# Nanobody mutations at the interface with a Haemophilus DUF551 protein

The target is a DUF551 domain-containing protein from Haemophilus.

Target sequence: MSENNGWIKYDSCPPSEDGFFIAYCPEYDIPVNVAFYCADLCGFTEFTDDEVTHWQPLPQPPEE

Starting nanobody (numbered sequentially, like the target): QVQLQESGGGLVQPGGSLRLSCAASGTSISLYDHGWYRQAPGKERELVASIASNGLIKYAESVEGRFTISRDNVKNTLYLQMNSLKPEDTAMYYCRDFMSNSWGQGTQVTVSS

Computed backbone of the complex, before any changes:
């Protein structure tokens, strides 16, 4: 378990495949963002790489 | 419910230009992220260009400087202007809505001498 509340450092361990993830962008007023990571671009579509410092997977949906 | 329809492909000589269009319904070109992909024979589909809802644009290295992605929010249409075309650009071109993971039918671009 990560001591960093589940955050993974983006520059050293980016996502390995396409998908929606939680991106941490500390220069934004609301720094926690759901965004699409595109493996072909090696980057999130909404952010430049220097804007993203950390990421984590989306939480599992609630159980019903 | 998201529908995407590409058009504008064709046969062109090397160095030529084409403009692809992707008409969208059930999504908003301005409010959601979209992109152009291509698939050449015997290869995997690859991203060519993306435009995010916030306007950030990204290109694959192989097309940077030659291709331009844009959008018309009134017509709800995504565009790809392709200049200085090369034989290696020959592929089926698809538009994609990332949120719904929806794809169009594709439009063929063939660059041959």
């Amino acid at each position: 378990m990560s001591e960093n509340n589940g955050w993974i450092k983006y520059d050293s361990c980016p996502p390995s495949e396409d998908g929606f993830f939680i991106a941490y962008c500390p220069e934004y007023d609301i720094p926690v963002n759901v965004a699409f990571y595109c493996a072909d671009l090696c980057g999130f579509t909404e952010f430049t790489d220097d804007e993203v410092t950390h990421w984590q997977p989306l939480p599992q949906p609630p159980e019903e | 419910q998201v529908q995407l329809q590409e058009s504008g492909g064709g046969l062109v000589q090397p160095g030529g230009s084409l403009r692809l269009s992707c008409a969208a319904s059930g999504t908003s070109i301005s409010l959601y992220d979209h992109g152009w992909y291509r698939q050449a024979p015997g290869k995997e589909r690859e991203l060519v260009a993306s435009i995010a809802s916030n306007g950030l644009i990204k290109y694959a290295e192989s097309v940077e400087g030659r291709f331009t992605i844009s959008r018309d929010n009134v017509k709800n249409t995504l565009y790809l202007q392709m200049n200085s075309l090369k034989p290696e650009d020959t592929a089926m071109y698809y538009c994609r809505d990332f949120m719904s993971n929806s794809w169009g039918q594709g439009t063929q671009v063939t660059v041959s001498s």

All structures and effects on binding are computed predictions rather than measurements.

## CDR3 and its neighbouring loops

The mutant F98->R is predicted to bind worse than the starting design. Binder F98, in CDR3, rests against target F36 and T45, whereas the arginine mutant cannot be placed reliably on the target. A flexible, charged side chain is probably a poor substitute for an aromatic ring on this largely nonpolar patch.

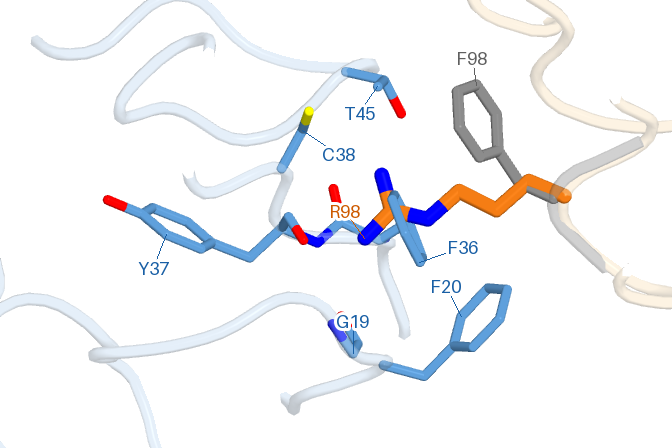
F98->R laid onto the earlier pose near target F36 and T45, with the old side chain gray, the new one orange and target residues blue. In every panel, a dashed line is a polar contact in that particular model; the description keeps to bonds found in a majority of the models.

Combining S50->N, L56->I and K58->Y in CDR2 also weakens predicted binding. In the starting design, binder S50 grazes target L41 and T45, and L56 lies against target E46, F47 and T48. Binder K58 touches target L41 and hydrogen-bonds to the backbone of target F44 and F47. The mutant's placement is uncertain. Tyrosine may be unable to reproduce the lysine's hydrogen bonds, but the three effects cannot be separated.

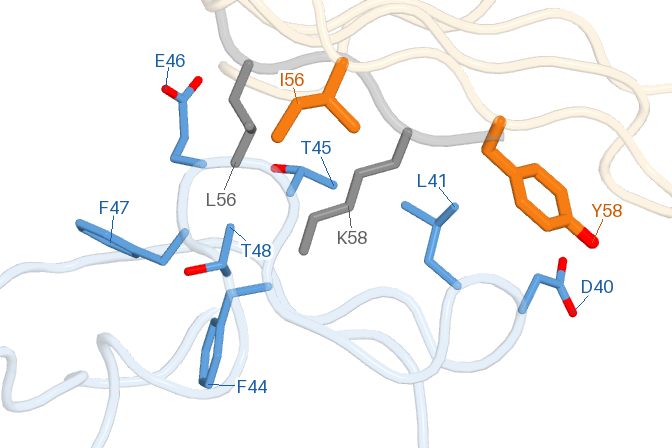
K58->Y and L56->I beside target L41, F44, E46 and F47.

The mutant carrying I29->V, S50->T and S53->P is predicted to bind better, and it becomes the running best. Threonine adds a methyl group at binder position 50 and makes firmer contact with target L41. Proline at 53 trades a hydrogen bond to target E46 for close contact with the same residue. Position 29, in CDR1, has no consistent contact before or after.

Nearby, binder D33 settles against target T45 and no longer sits close to the like charge of target E46. Binder Y37 gains contact and a hydrogen bond with target D40, while binder L47 loses its backbone hydrogen bond to D40 and its contact with target C38. The gain may reflect this resettling, and no single mutation can be credited.

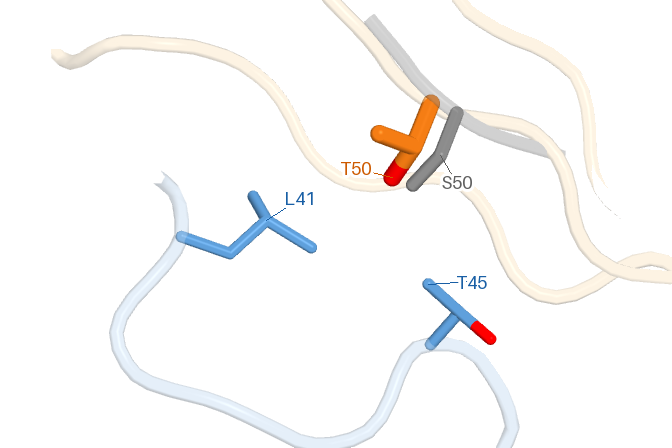
S50->T next to target L41 and T45.

With N54->Y, F98->T and M99->I, the nanobody is predicted to bind far worse than the running best. Binder N54 lies against target E46 and hydrogen-bonds to its backbone. In CDR3, F98 now contacts target F36 and C38, and M99 contacts target F20. The mutant has no dependable binding mode, plausibly because it disturbs a polar contact and nonpolar packing at once.

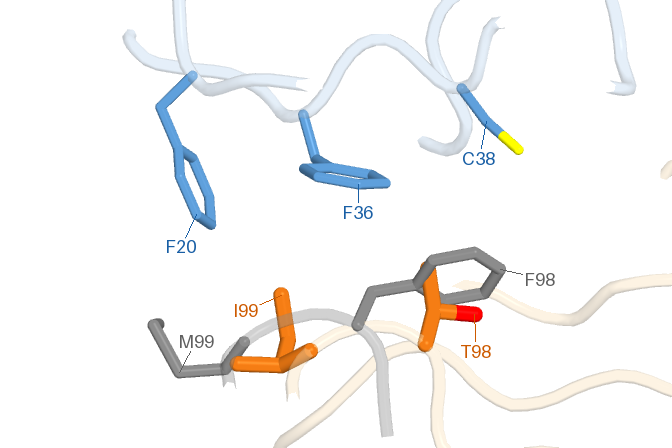
F98->T and M99->I near target F20, F36 and C38.

## The loop around target T45 and E46

Together, D33->A and L56->K improve predicted binding, and both are carried forward. Alanine at 33 gives up the aspartate's hydrogen bond to target T45 but still touches that residue. Lysine at 56 keeps the leucine's contact with target E46 and loses the one with target F47. Removing a negative charge and adding a positive one should suit this acidic target, although no salt bridge appears and neither mutation is tested alone.

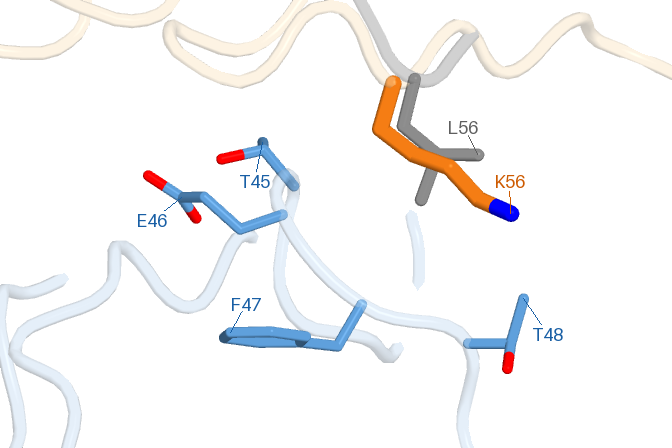
L56->K alongside target E46, F47 and T48.

Predicted binding falls sharply for the mutant P53->E, N54->R and F98->L. Both new CDR2 residues make backbone hydrogen bonds with target E46, but binder E53 also brings a negative charge close to it. Leucine at 98 retains the contact with target F36 and no longer reaches target C38. Repulsion and reduced packing could both contribute.

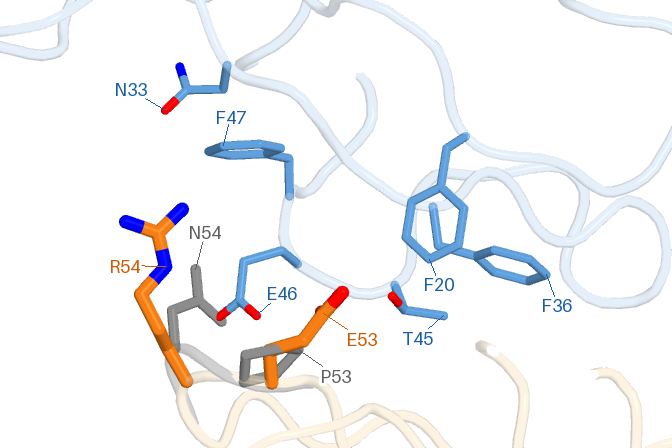
N54->R and P53->E near target T45, E46 and F47.

The combination N54->K, K56->N and F98->H is likewise predicted to bind far worse. It replaces two binder residues that lie against target E46 and puts a smaller, more polar ring in place of the one that meets target F36 and C38. No trustworthy complex emerges, so the new contacts and the share of each mutation are unknown.

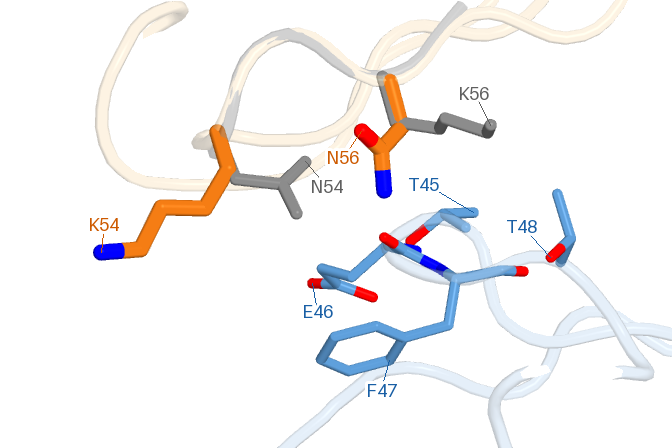
N54->K and K56->N laid onto the earlier pose beside target E46 and F47.

On its own, A52->Q causes a large drop in predicted binding. The methyl group of binder A52 sits against target T45 and E46, and with glutamine the nanobody finds no well-defined position. The likely reason is that this close approach leaves little room for a longer, polar side chain.

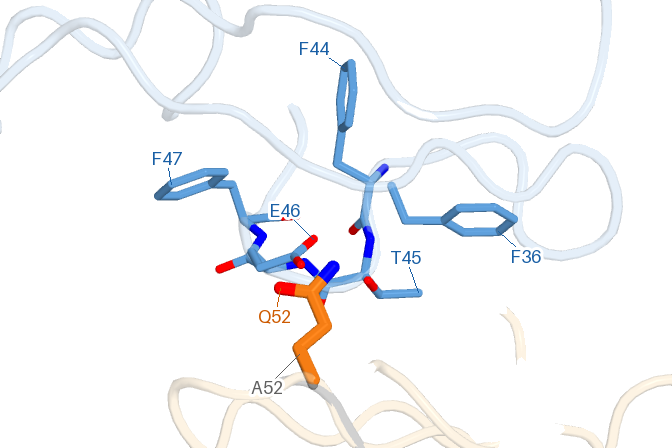
A52->Q laid onto the earlier pose near target T45 and E46.

The single mutant N54->D is predicted to bind far worse too. Aspartate has nearly the shape of asparagine, but it cannot donate a side-chain hydrogen bond and would place a negative charge beside target E46. The mutant's placement is unreliable, which suggests that the neutral amide and its bond to the E46 backbone matter more than shape alone.

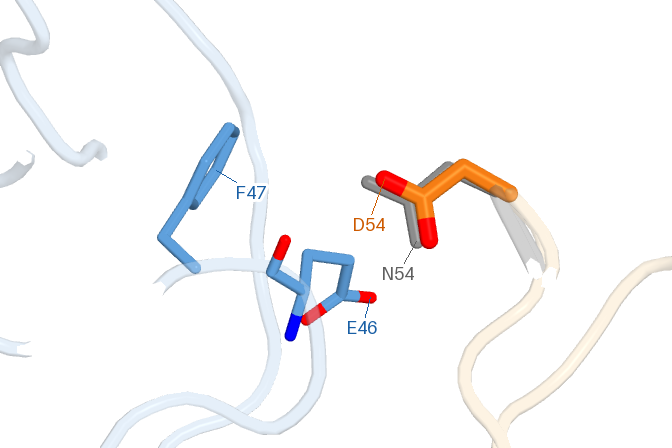
N54->D laid onto the earlier pose next to target E46 and F47.

Introducing A52->R, R96->Q and F98->P gives much weaker predicted binding. In the running best, binder R96 forms salt bridges with target D18 and D40, which neutral glutamine cannot make. The mutant also puts a long side chain against target T45 and E46 and removes the ring that contacts target F36 and C38. Any of these could explain why its binding mode is unresolved.

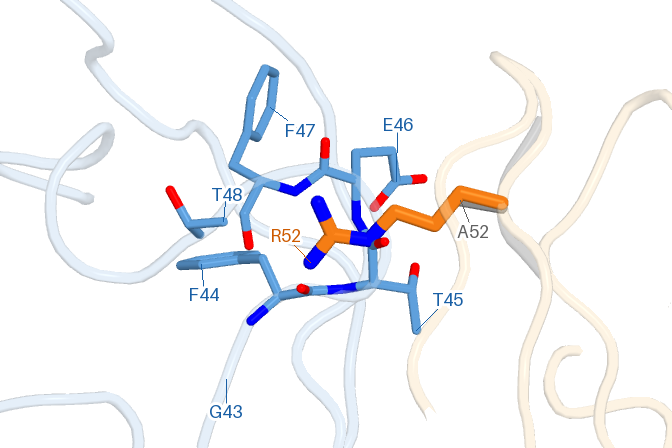
A52->R laid onto the earlier pose near target T45, E46 and F47.

## CDR1 and CDR2 facing target F20, F36 and E46

The mutant A33->P is predicted to bind better and takes over as the running best. Alanine at this CDR1 position touches only target T45, while proline also reaches target F20 and F36. Its compact, nonpolar ring appears to fit against the two aromatic side chains, and it may also stiffen the loop. Here the gain belongs to one mutation.

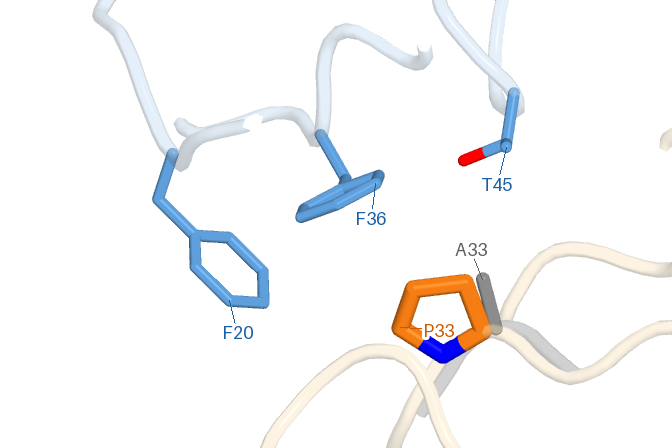
A33->P beside target F20, F36 and T45.

When P33->S, P53->T and F98->Y are combined, predicted binding is far worse. The mutant loses the proline rings that meet target F20, F36 and T45 from position 33 and target E46 from position 53. It also adds a hydroxyl to the ring facing target F36 and C38. Its placement is uncertain, perhaps because all three positions become more polar.

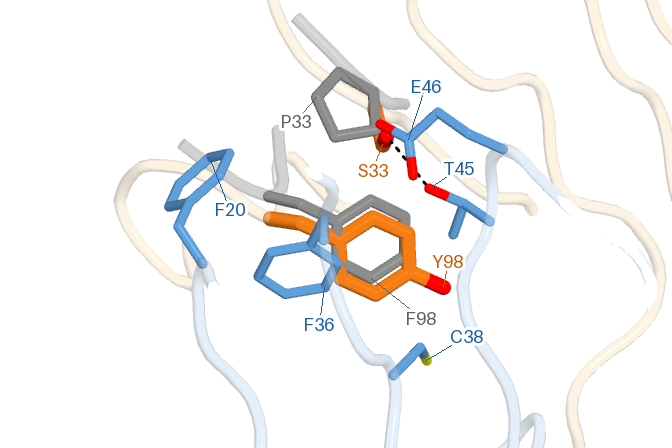
P33->S and F98->Y near target F20, F36, C38 and T45.

The pair A52->E and P53->K is predicted to bind far worse, and the nanobody shifts on the target. Binder A52 and P53 both fit closely against target E46, whereas E52 only brushes target F47 and T48, and K53 only brushes E46. Binder P33 loses target F20 and F36, and binder L47 loses target L41. New contacts from binder N54 to target T48 and binder F98 to target L41 do not compensate, nor does a salt bridge from binder K56 to target D49. The longer side chains seem to displace CDR2.

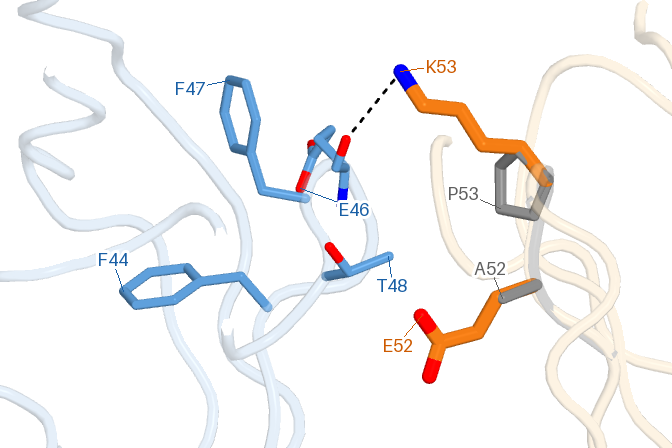
A52->E and P53->K near target E46, F47 and T48, with the old binder laid onto the new pose.

A large loss of predicted binding follows P33->D with A52->S. Aspartate returns a charge to the position facing target F20, F36 and T45, and serine adds a hydroxyl against target T45 and E46. No reliable complex is obtained. Losing the proline's packing is a plausible cause, but the serine may contribute, so small size may not be enough at 52.

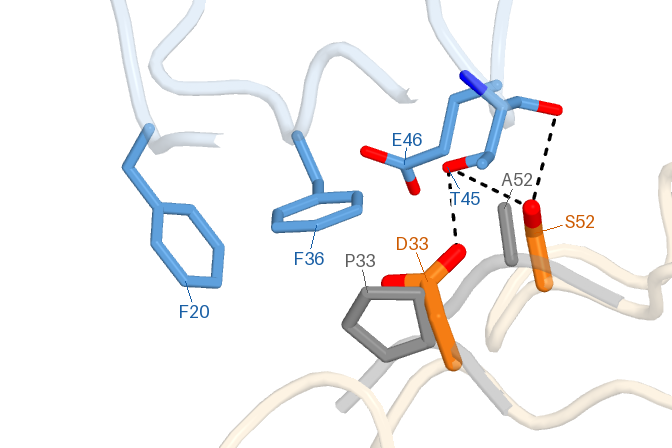
P33->D and A52->S beside target F20, F36, T45 and E46.

## The CDR2 flank and the backbone of target F44 and F47

The mutant with K56->Y and K58->E is predicted to bind far worse. Tyrosine at 56 keeps the contact with target E46 and adds target T48. Glutamate at 58 still touches target L41 but loses the hydrogen bonds to the backbone of target F44 and F47, and binder T50 loses its contact with L41. Those missing bonds and a more negative binder probably outweigh the added packing.

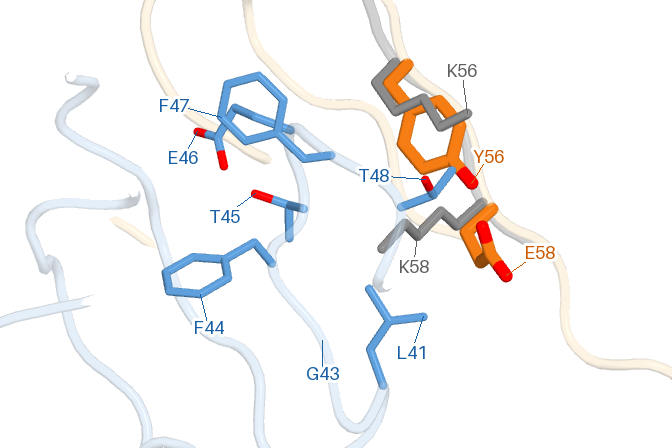
K56->Y and K58->E near target L41, F44, E46, F47 and T48.

For K58->L with F98->I, predicted binding is again much weaker, and the binding mode is uncertain. Leucine might still touch target L41, but its side chain cannot hydrogen-bond to the backbone of target F44 and F47. Isoleucine offers no flat ring to target F36 and C38. Hydrophobicity alone seems insufficient at one or both positions.

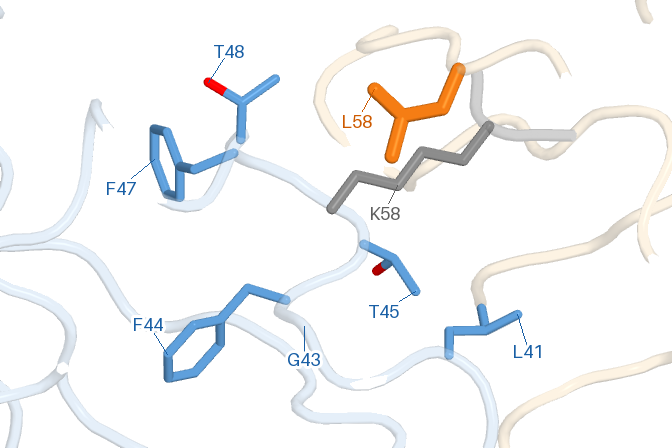
K58->L next to target L41, F44 and F47.

## The complete interface

The best design overall carries I29->V, D33->P, S50->T, S53->P and L56->K. It is predicted to bind far better than the starting nanobody, and its interface is modelled with confidence.

Final sequence: QVQLQESGGGLVQPGGSLRLSCAASGTSVSLYPHGWYRQAPGKERELVATIAPNGKIKYAESVEGRFTISRDNVKNTLYLQMNSLKPEDTAMYYCRDFMSNSWGQGTQVTVSS

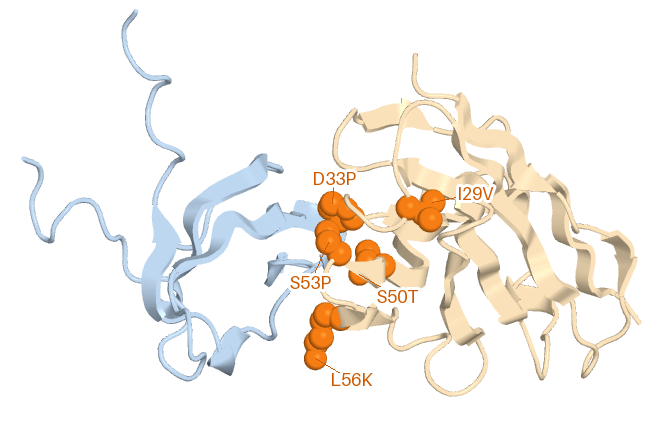
The final complex, with the target pale blue, the binder pale orange and side chains that differ from the start as orange spheres.

The predictions favor nonpolar cover for the target's strand residues: binder P33 against F20 and F36, binder F98 against F36 and C38, and binder M99 against F20. Along target T45 and E46 they favor compact side chains, as in binder T50, A52 and P53, with the neutral amide of N54 bonded to the E46 backbone and K56 alongside.

The favored design also uses binder K58 to hydrogen-bond to the backbone of target F44 and F47, and binder R96 to pair with target D18 and D40. Framework residues Y37 and L47 contact target D40, and L47 also meets target L41.

The predictions disfavor long side chains at binder position 52, added negative charge near target E46, and replacement of binder N54, K58 or F98. The evidence is most direct for positions 33, 52, 54 and 98, where single mutants were tested. The other preferences rest on combined mutations and modelled contacts.